User: The target is the magnesium transporter MgtE N-terminal domain-containing protein from Hyphomicrobiales, possibly just one domain of it: MSSTGDDDRGSDEIAVHDGSDIYAEDGSVRSDFLMHVGAAIADRDTIYLRQHVAGLHASELGDLIEAIQPEQRIALVLLLGKDFDLAALTEVDEGIRLDIVEHLPNEQIAEAIGEMDSDDAVYILEDLDEEDQEEILAKLPFNERVSLRR

The starting design is a 74-residue minibinder: PRRPPTKKDRDAYRIFLRHVFRIVLVRYGVITLETVRRYFADPARREAFERRLPNFELEAAIEEYLRRYERRSR

Structure prediction before any mutation:
């Protein structure tokens, strides 16, 4: 029996996220992780991306999105589809957020909006022009549309 | 007393706190209200927040961002 198996915490106090450790000691996203994600995007390796990216917390995913190239951002979101946590876009600069949203099908945006917290949904929708807002809202059930209008 | 935050102010606060939460995760291994408050126990870190984000009150900003962080998209 070994003291190395001693639990630091109770079962319900496990970290608020369980994604892979993507940060270097200085807090930046590790360059080897960025290289592997970039390669996976280029190879359309959705297995790798689901395994190592889809499970990231929205905050970590925001850091990753800001660290990769603009064309990689769009490709990543399209490759993951519904496995991409669109709420991560509330964590990034407006320019990055708009660039990604403008390249996504409104159906994908509407599906994600309908499943996220309304505060996050409003935050994303606020940056879109009224035509896109109306199109996306029109794809939602009435109750969700009324809730998000505020 | 400051003007109400603009959308750009809200972007800046989210980016700042995302950066802080990343550091907290690396240093303490977990993000909770306690570990975030531990990070900000250093007055220099509180002062950096106030200087960068004068339109926000630190404790309220932490609680709001943490509340959102704990919710996950499904």
């Amino acid at each position: 029996m070994s003291s190395t198996g001693d639990d630091d915490r109770g079962s319900d106090e496990i970290a608020v996220h369980d994604g892979s450790d993507i940060y270097a000691e200085d807090g930046s996203v590790r360059s080897d992780f960025l290289m592997h994600v970039g390669a996976a995007i280029a190879d359309r390796d959705t297995i790798y991306l689901r395994q190592h990216v889809a499970g990231l917390h929205a905050s970590e995913l925001g850091d990753l999105i800001e660290a990769i190239q603009p064309e990689q951002r769009i490709a990543l979101v399209l490759l993951l589809g519904k496995d991409f946590d669109l709420a991560a876009l509330t964590e990034v600069d407006e320019g990055i957020r708009l660039d990604i949203v403008e390249h996504l099908p409104n159906e994908q945006i509407a599906e994600a909006i309908g499943e996220m917290d309304s505060d996050d949904a409003v935050y994303i929708l606020e940056d879109l022009d009224e035509e896109d807002q109306e199109e996306i809202l029109a794809k939602l059930p009435f109750n969700e549309r009324v809730s998000l209008r505020r | 007393p400051r003007r109400p935050p603009t959308k750009k102010d809200r972007d800046a606060y989210r980016i700042f706190l995302r950066h802080v939460f990343r550091i907290v995760l690396v240093r303490y291994g977990v993000i909770t209200l306690e570990t975030v408050r531990r990070y900000f126990a250093d007055p220099a870190r509180r002062e950096a927040f106030e200087r960068r984000l004068p339109n926000f009150e630190l404790e309220a900003a932490i609680e709001e961002y943490l509340r959102r962080y704990e919710r996950r998209s499904r």

What is the site like?

Reply: It is largely acidic. Target helices supply D63, E66, E91, D119, D120, E126 and D127, along with R97 and Y123, while loops add Y23, H57, D93 and D117. All structures and binding changes here are computed predictions, not observations.

User: The starting binder has no reliable pose, so Y65 in helix 4 has no known partner. Is Y65→R predicted to bind more strongly, more weakly or the same?

Reply: More weakly. The pose stays uncertain, so contacts cannot say why. The starting sequence stands.

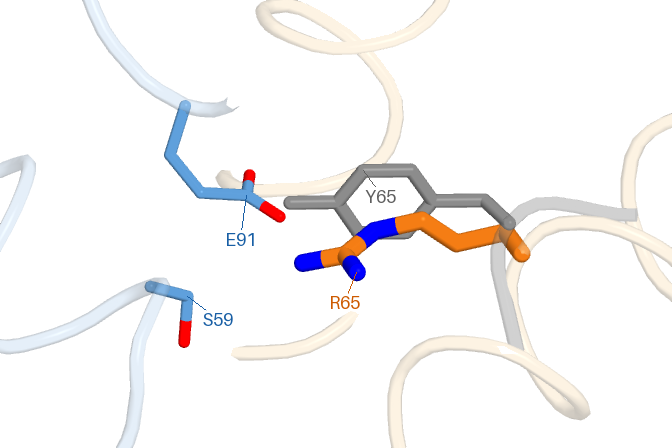
Y65→R near target S59 and E91, with the old side chain gray, the new one orange and target residues blue. Only one of the repeated predictions is pictured each time, with dashes for its possible hydrogen bonds; the description keeps to bonds found in a majority of the models.

User: Assume D11→V, at a helix 1 position also without defined contacts. Is binding predicted to drop?

Reply: Yes. Valine replaces an acid with a nonpolar branch, but there is still no dependable pose to interpret. It is not kept.

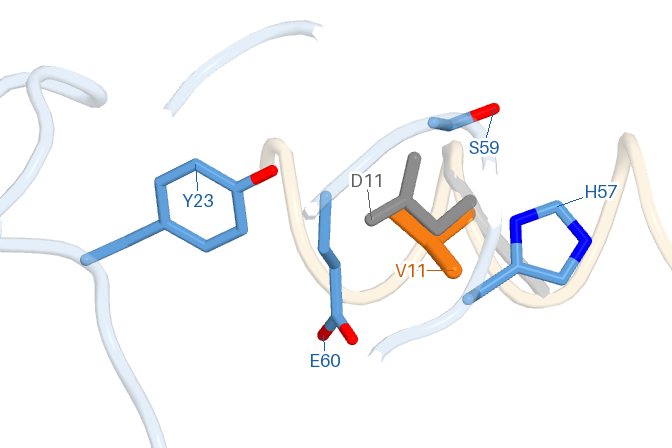
D11→V near target Y23, H57, S59 and E60, with the old binder laid onto the new pose.

User: R14 in helix 1 is likewise unplaced. How does R14→Y change affinity?

Reply: It probably leaves it about unchanged. The binder's position remains unresolved, and R14 stays.

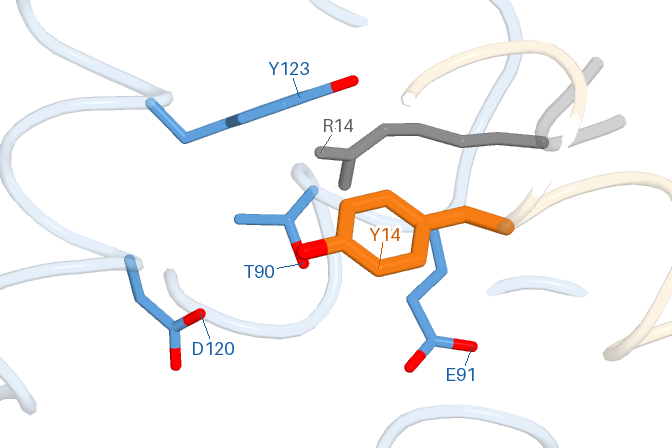
R14→Y near target T90, E91, D120 and Y123.

User: Would R10→Q, at another helix 1 residue with no assigned partner, hurt the binder's grip?

Reply: No, it is predicted to improve it greatly. A credible pose appears, with Q10 against target Y123. A shorter, neutral side chain may fit that ring better, or ease repulsion within this very basic helix. This becomes the best design so far, and the next mutations build on it.

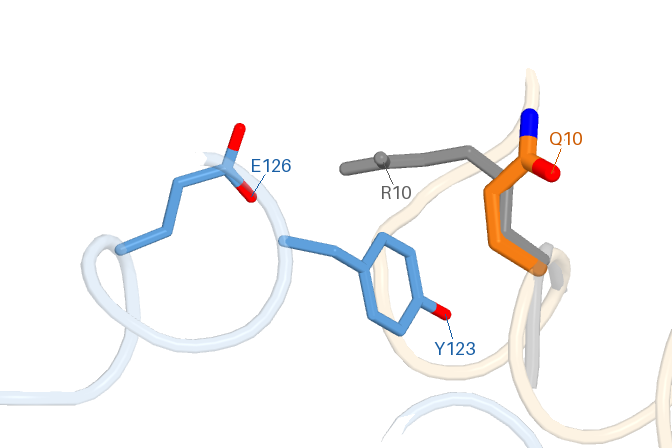
R10→Q near target Y123 and E126.

User: Binder loop residue I31 has no lasting contact with the target. Where does I31→V fall: stronger, weaker or no change?

Reply: No real change is predicted. Valine also stays clear of the target, which may be why trimming a carbon matters little, though binder L25 leaves target S20. I31 stays.

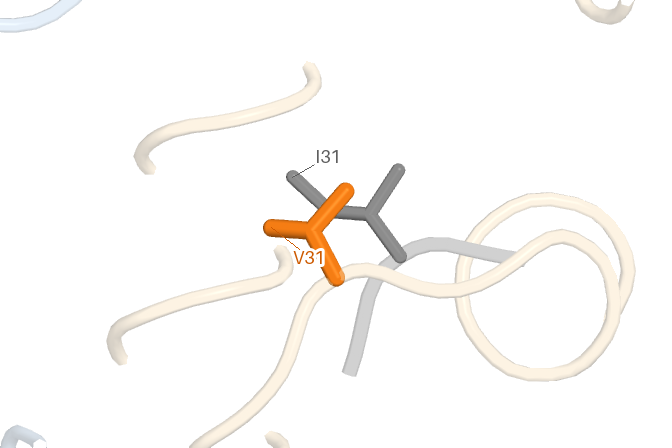
I31→V, with no target residue close enough to draw.

User: Suppose R74→F is introduced at the binder's tail, where arginine has no steady partner. Is binding predicted to fall?

Reply: Yes, sharply. Phenylalanine finds no partner either, and gains elsewhere, including a salt bridge from binder R68 to target D120, don't explain the drop. Losing positive charge near an acidic target might. R74 stays.

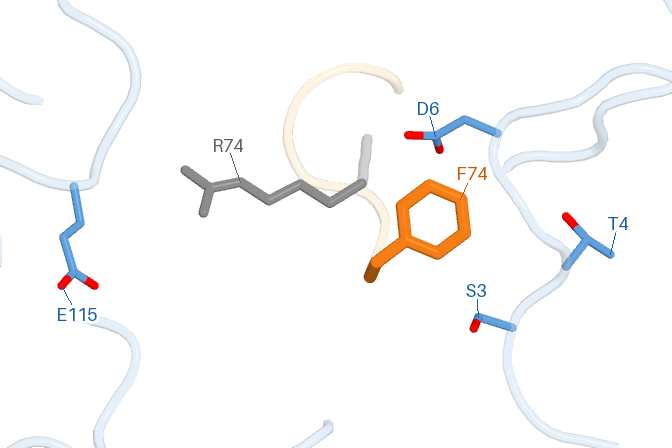
R74→F near target S3, T4, D6 and E115.

User: G29, in a binder loop, makes no consistent contact. What does G29→K do to affinity?

Reply: Probably very little. Lysine only grazes target D18 and G19. Binder L25, V30 and Y69 gain packing near the target's N-terminus, apparently to little benefit. G29 stays.

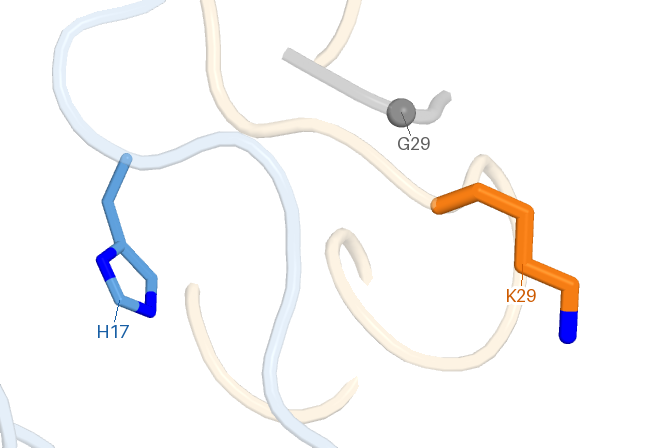
G29→K near target H17.

User: Neighboring V30 also has no stable hold on the target. Would V30→E weaken binding?

Reply: No, predicted binding plainly improves. Glutamate makes no steady contact either, so the interface offers no explanation. It may suit an exposed loop better than a greasy valine does. The best design so far now carries Q10 and E30.

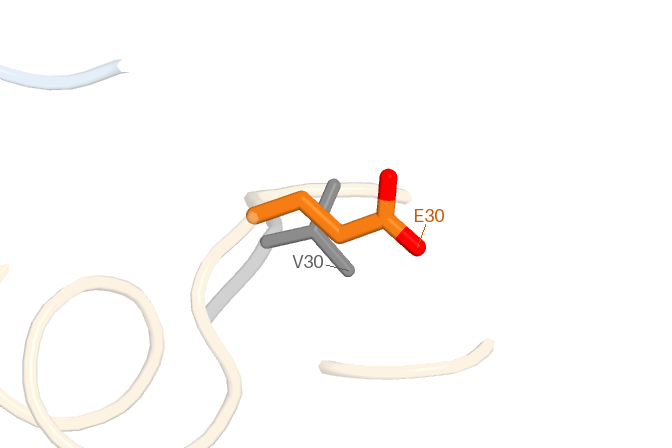
V30→E, with no target residue close enough to draw.

User: Y69 in helix 4 rests on target H57 and S59, and its backbone hydrogen-bonds to H57. Sort Y69→V: stronger, weaker or unchanged?

Reply: Much weaker in the prediction, and the pose becomes unreliable. Valine probably cannot cover the surface the ring does, and its branched shape is less suited to a helix. Y69 stays.

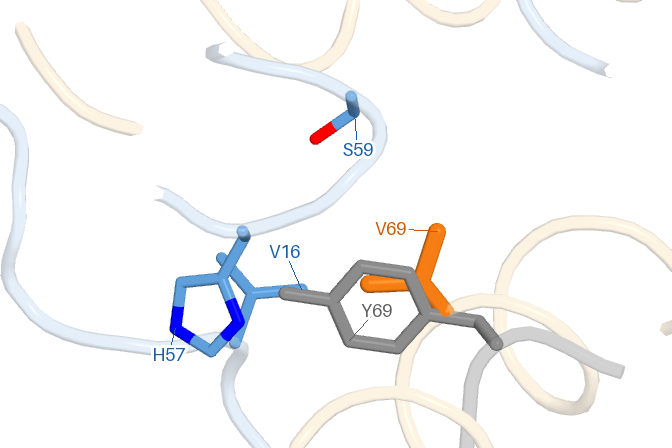
Y69→V near target V16, H57 and S59.

User: R71 in helix 4 forms a salt bridge with target D117. With R71→H, is binding predicted to drop?

Reply: Yes, steeply. Histidine still touches D117 and hydrogen-bonds to it, but the salt bridge is gone, and elsewhere binder D11 comes close to the like-charged target E94. A short, mostly neutral ring seems a poor substitute for a full positive charge. R71 stays.

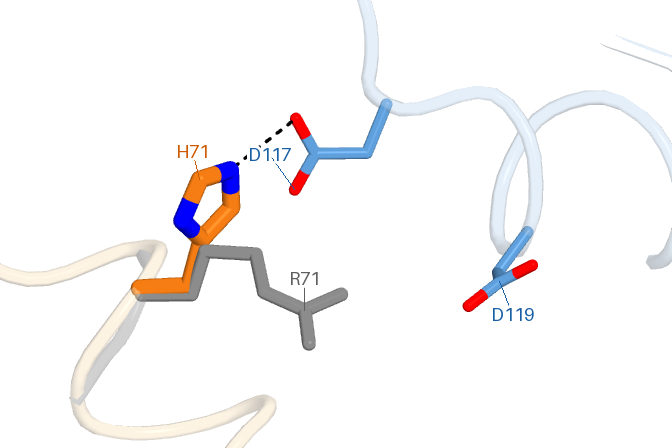
R71→H near target D117 and D119.

User: R68, on the same helix, pairs with target E91. How does R68→K affect affinity?

Reply: It probably lowers it a great deal. Lysine bridges to target D119 and D120 instead. Meanwhile, binder D11 and R14 lose hydrogen bonds to the backbone of target E94 and T90, and binder I15 leaves target D93. That disturbance of helix 1 may outweigh the new bridges. R68 stays.

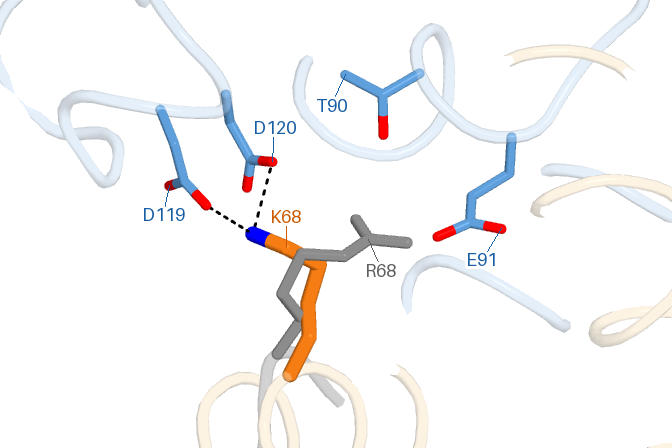
R68→K near target T90, E91, D119 and D120.

User: In the best design so far, D11 touches target D93, forms a salt bridge with R97, and hydrogen-bonds to Y123 and the backbone of E94. Would D11→E hurt the grip?

Reply: Yes, a large loss is predicted, and no trustworthy pose remains. The charge is the same, so the extra carbon probably pushes the carboxylate out of register with its partners. D11 stays.

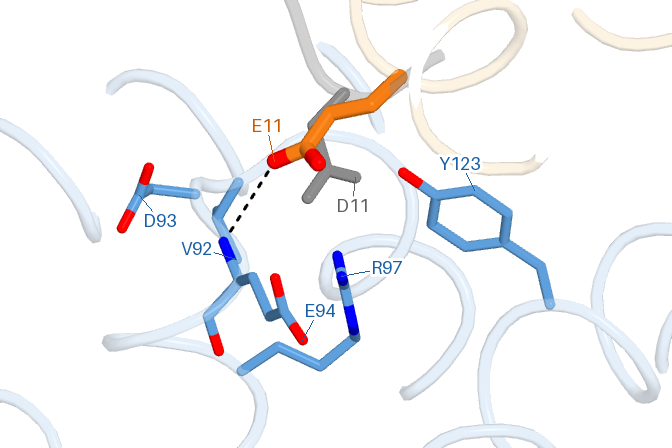
D11→E near target V92, D93, E94, R97 and Y123.

User: L25 in helix 1 lies against target G19. Is L25→F stronger, weaker or level?

Reply: About level, as modelled. Phenylalanine lies against target S20, and binder R22 moves a hydrogen bond from target Y23 to the G27 backbone. This edge of the site seems to accept either hydrophobic residue. L25 stays.

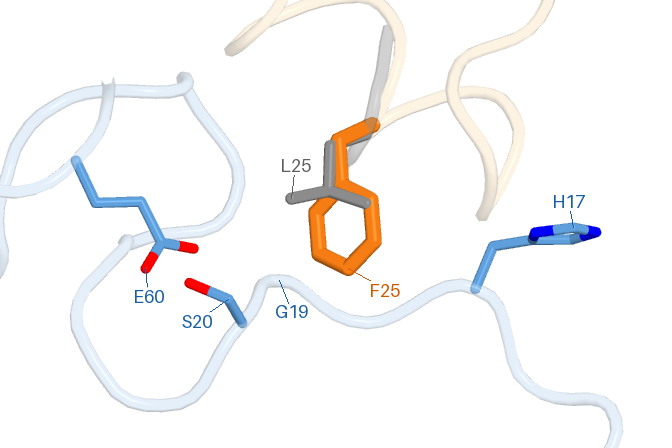
L25→F near target H17, G19, S20 and E60.

User: Y65 now leans on target E91 and hydrogen-bonds to it. Assuming Y65→K, is binding predicted to decline?

Reply: No, it is predicted to rise greatly. Lysine forms a salt bridge with E91, as does binder R18, and binder L25 meets target Y23. Charge pairing probably helps, yet arginine at 65 fared worse, so either lysine's slimmer shape matters or the benefit needs the earlier mutations. K65 joins Q10 and E30 in the best design so far.

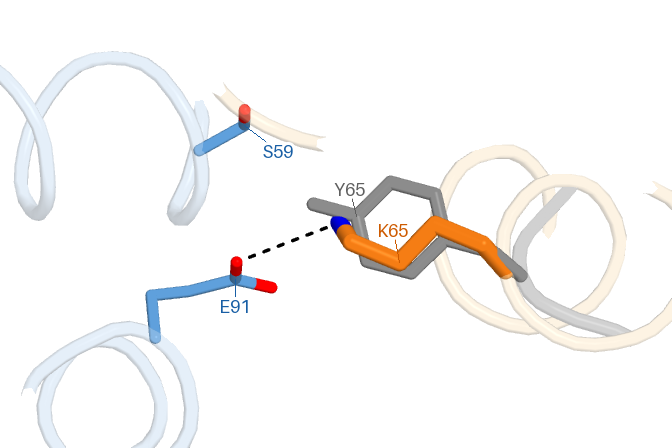
Y65→K near target S59 and E91.

User: D11 keeps its contacts with target D93, E94, R97 and Y123. How does D11→Q change affinity?

Reply: It probably lowers it drastically, and the pose is again uncertain. Glutamine is both longer and uncharged. With valine and glutamate also faring worse, the position appears to need aspartate's short reach and its charge. D11 stays.

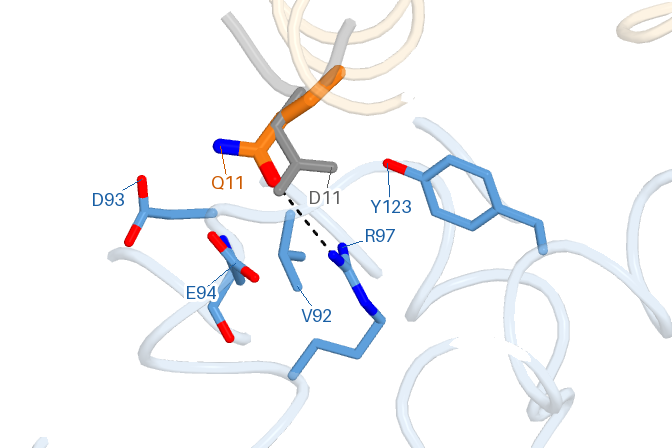
D11→Q near target V92, D93, E94, R97 and Y123.

User: R22 in helix 1 lies along target Y23, hydrogen-bonds to the G27 backbone and forms a salt bridge with D63. Would R22→Q loosen the hold?

Reply: Yes, predicted binding weakens greatly, leaving no settled pose. Glutamine likely lacks the charge and length to tie D63 and that target loop together. R22 stays.

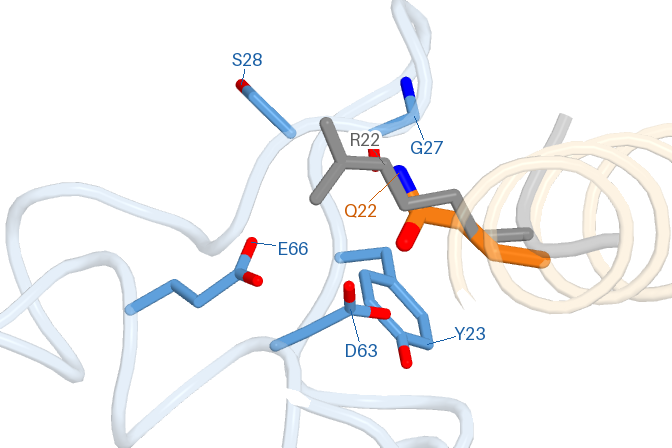
R22→Q near target Y23, G27, S28, D63 and E66.

User: V26 in helix 1 sits against target Y23 and E25. Which is V26→L: stronger, weaker or no change?

Reply: Plainly weaker, by prediction. Leucine keeps Y23 but not E25. Binder L25 also leaves Y23, and binder H19 loses its hydrogen bond to target E66. The larger side chain may nudge the helix away. V26 stays.

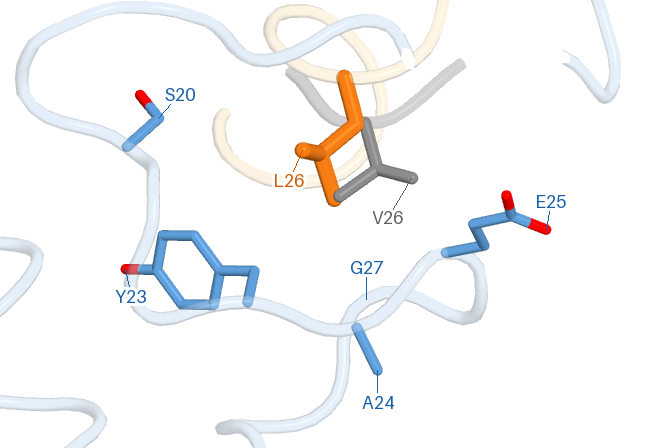
V26→L near target S20, Y23, A24, E25 and G27.

User: K7 in helix 1 bridges to target E126 and D127, packs against Y123 and E126, and hydrogen-bonds to the Y123 backbone, close to the like-charged R97. If K7→R is introduced, is binding predicted to drop?

Reply: Yes, heavily. Arginine keeps everything except the packing against E126, so the contacts hardly explain so large a loss. Its bulkier head may fit poorly beside R97. K7 stays.

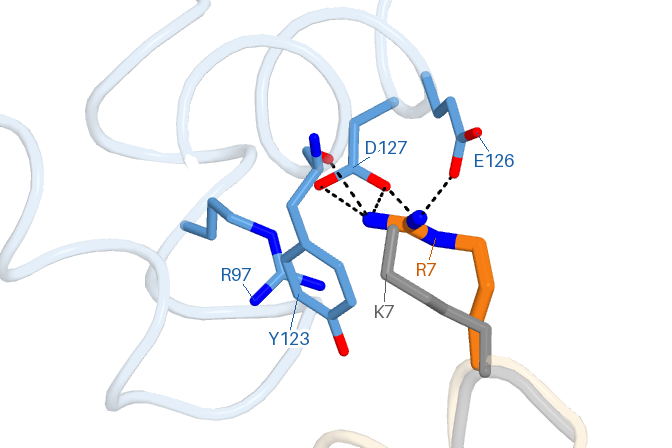
K7→R near target R97, Y123, E126 and D127.

User: Which design is best overall?

Reply: The one with R10→Q, V30→E and Y65→K, which has a confidently modelled interface and is predicted to bind far better than the start: PRRPPTKKDQDAYRIFLRHVFRIVLVRYGEITLETVRRYFADPARREAFERRLPNFELEAAIEEKLRRYERRSR

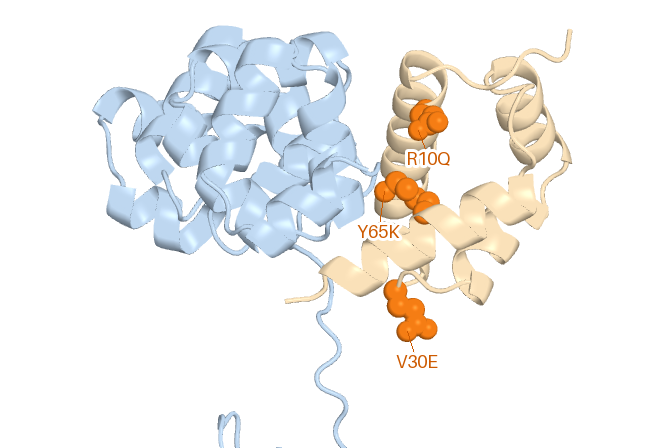
The final complex, with the target pale blue, the binder pale orange and side chains that differ from the start as orange spheres.

User: What does this target want from a binder?

Reply: The predictions favor two helices presenting positive charges to its acids. On binder helix 1, they favor lysine at 7 for target E126 and D127, and arginine at 22 for D63. Binder R18 also reaches D63, E66 and E91, though no mutation tests it. Around target Y123, they favor neutral glutamine at 10 and aspartate at 11, which pairs with R97. Compact valine at 26 suits target Y23.

On helix 4, they favor lysine at 65 for target E91, arginines at 68 and 71 for the D117, D119 and D120 patch, and tyrosine at 69 against H57. Arginine at 74, which in the final design meets target G55, and glutamate at loop position 30 are also preferred. Binder positions 25, 29 and 31 tolerate the changes tried.

The predictions argue against lengthening D11 or V26, shrinking Y69, removing the charge from R22, R71 or R74, and treating lysine and arginine as interchangeable.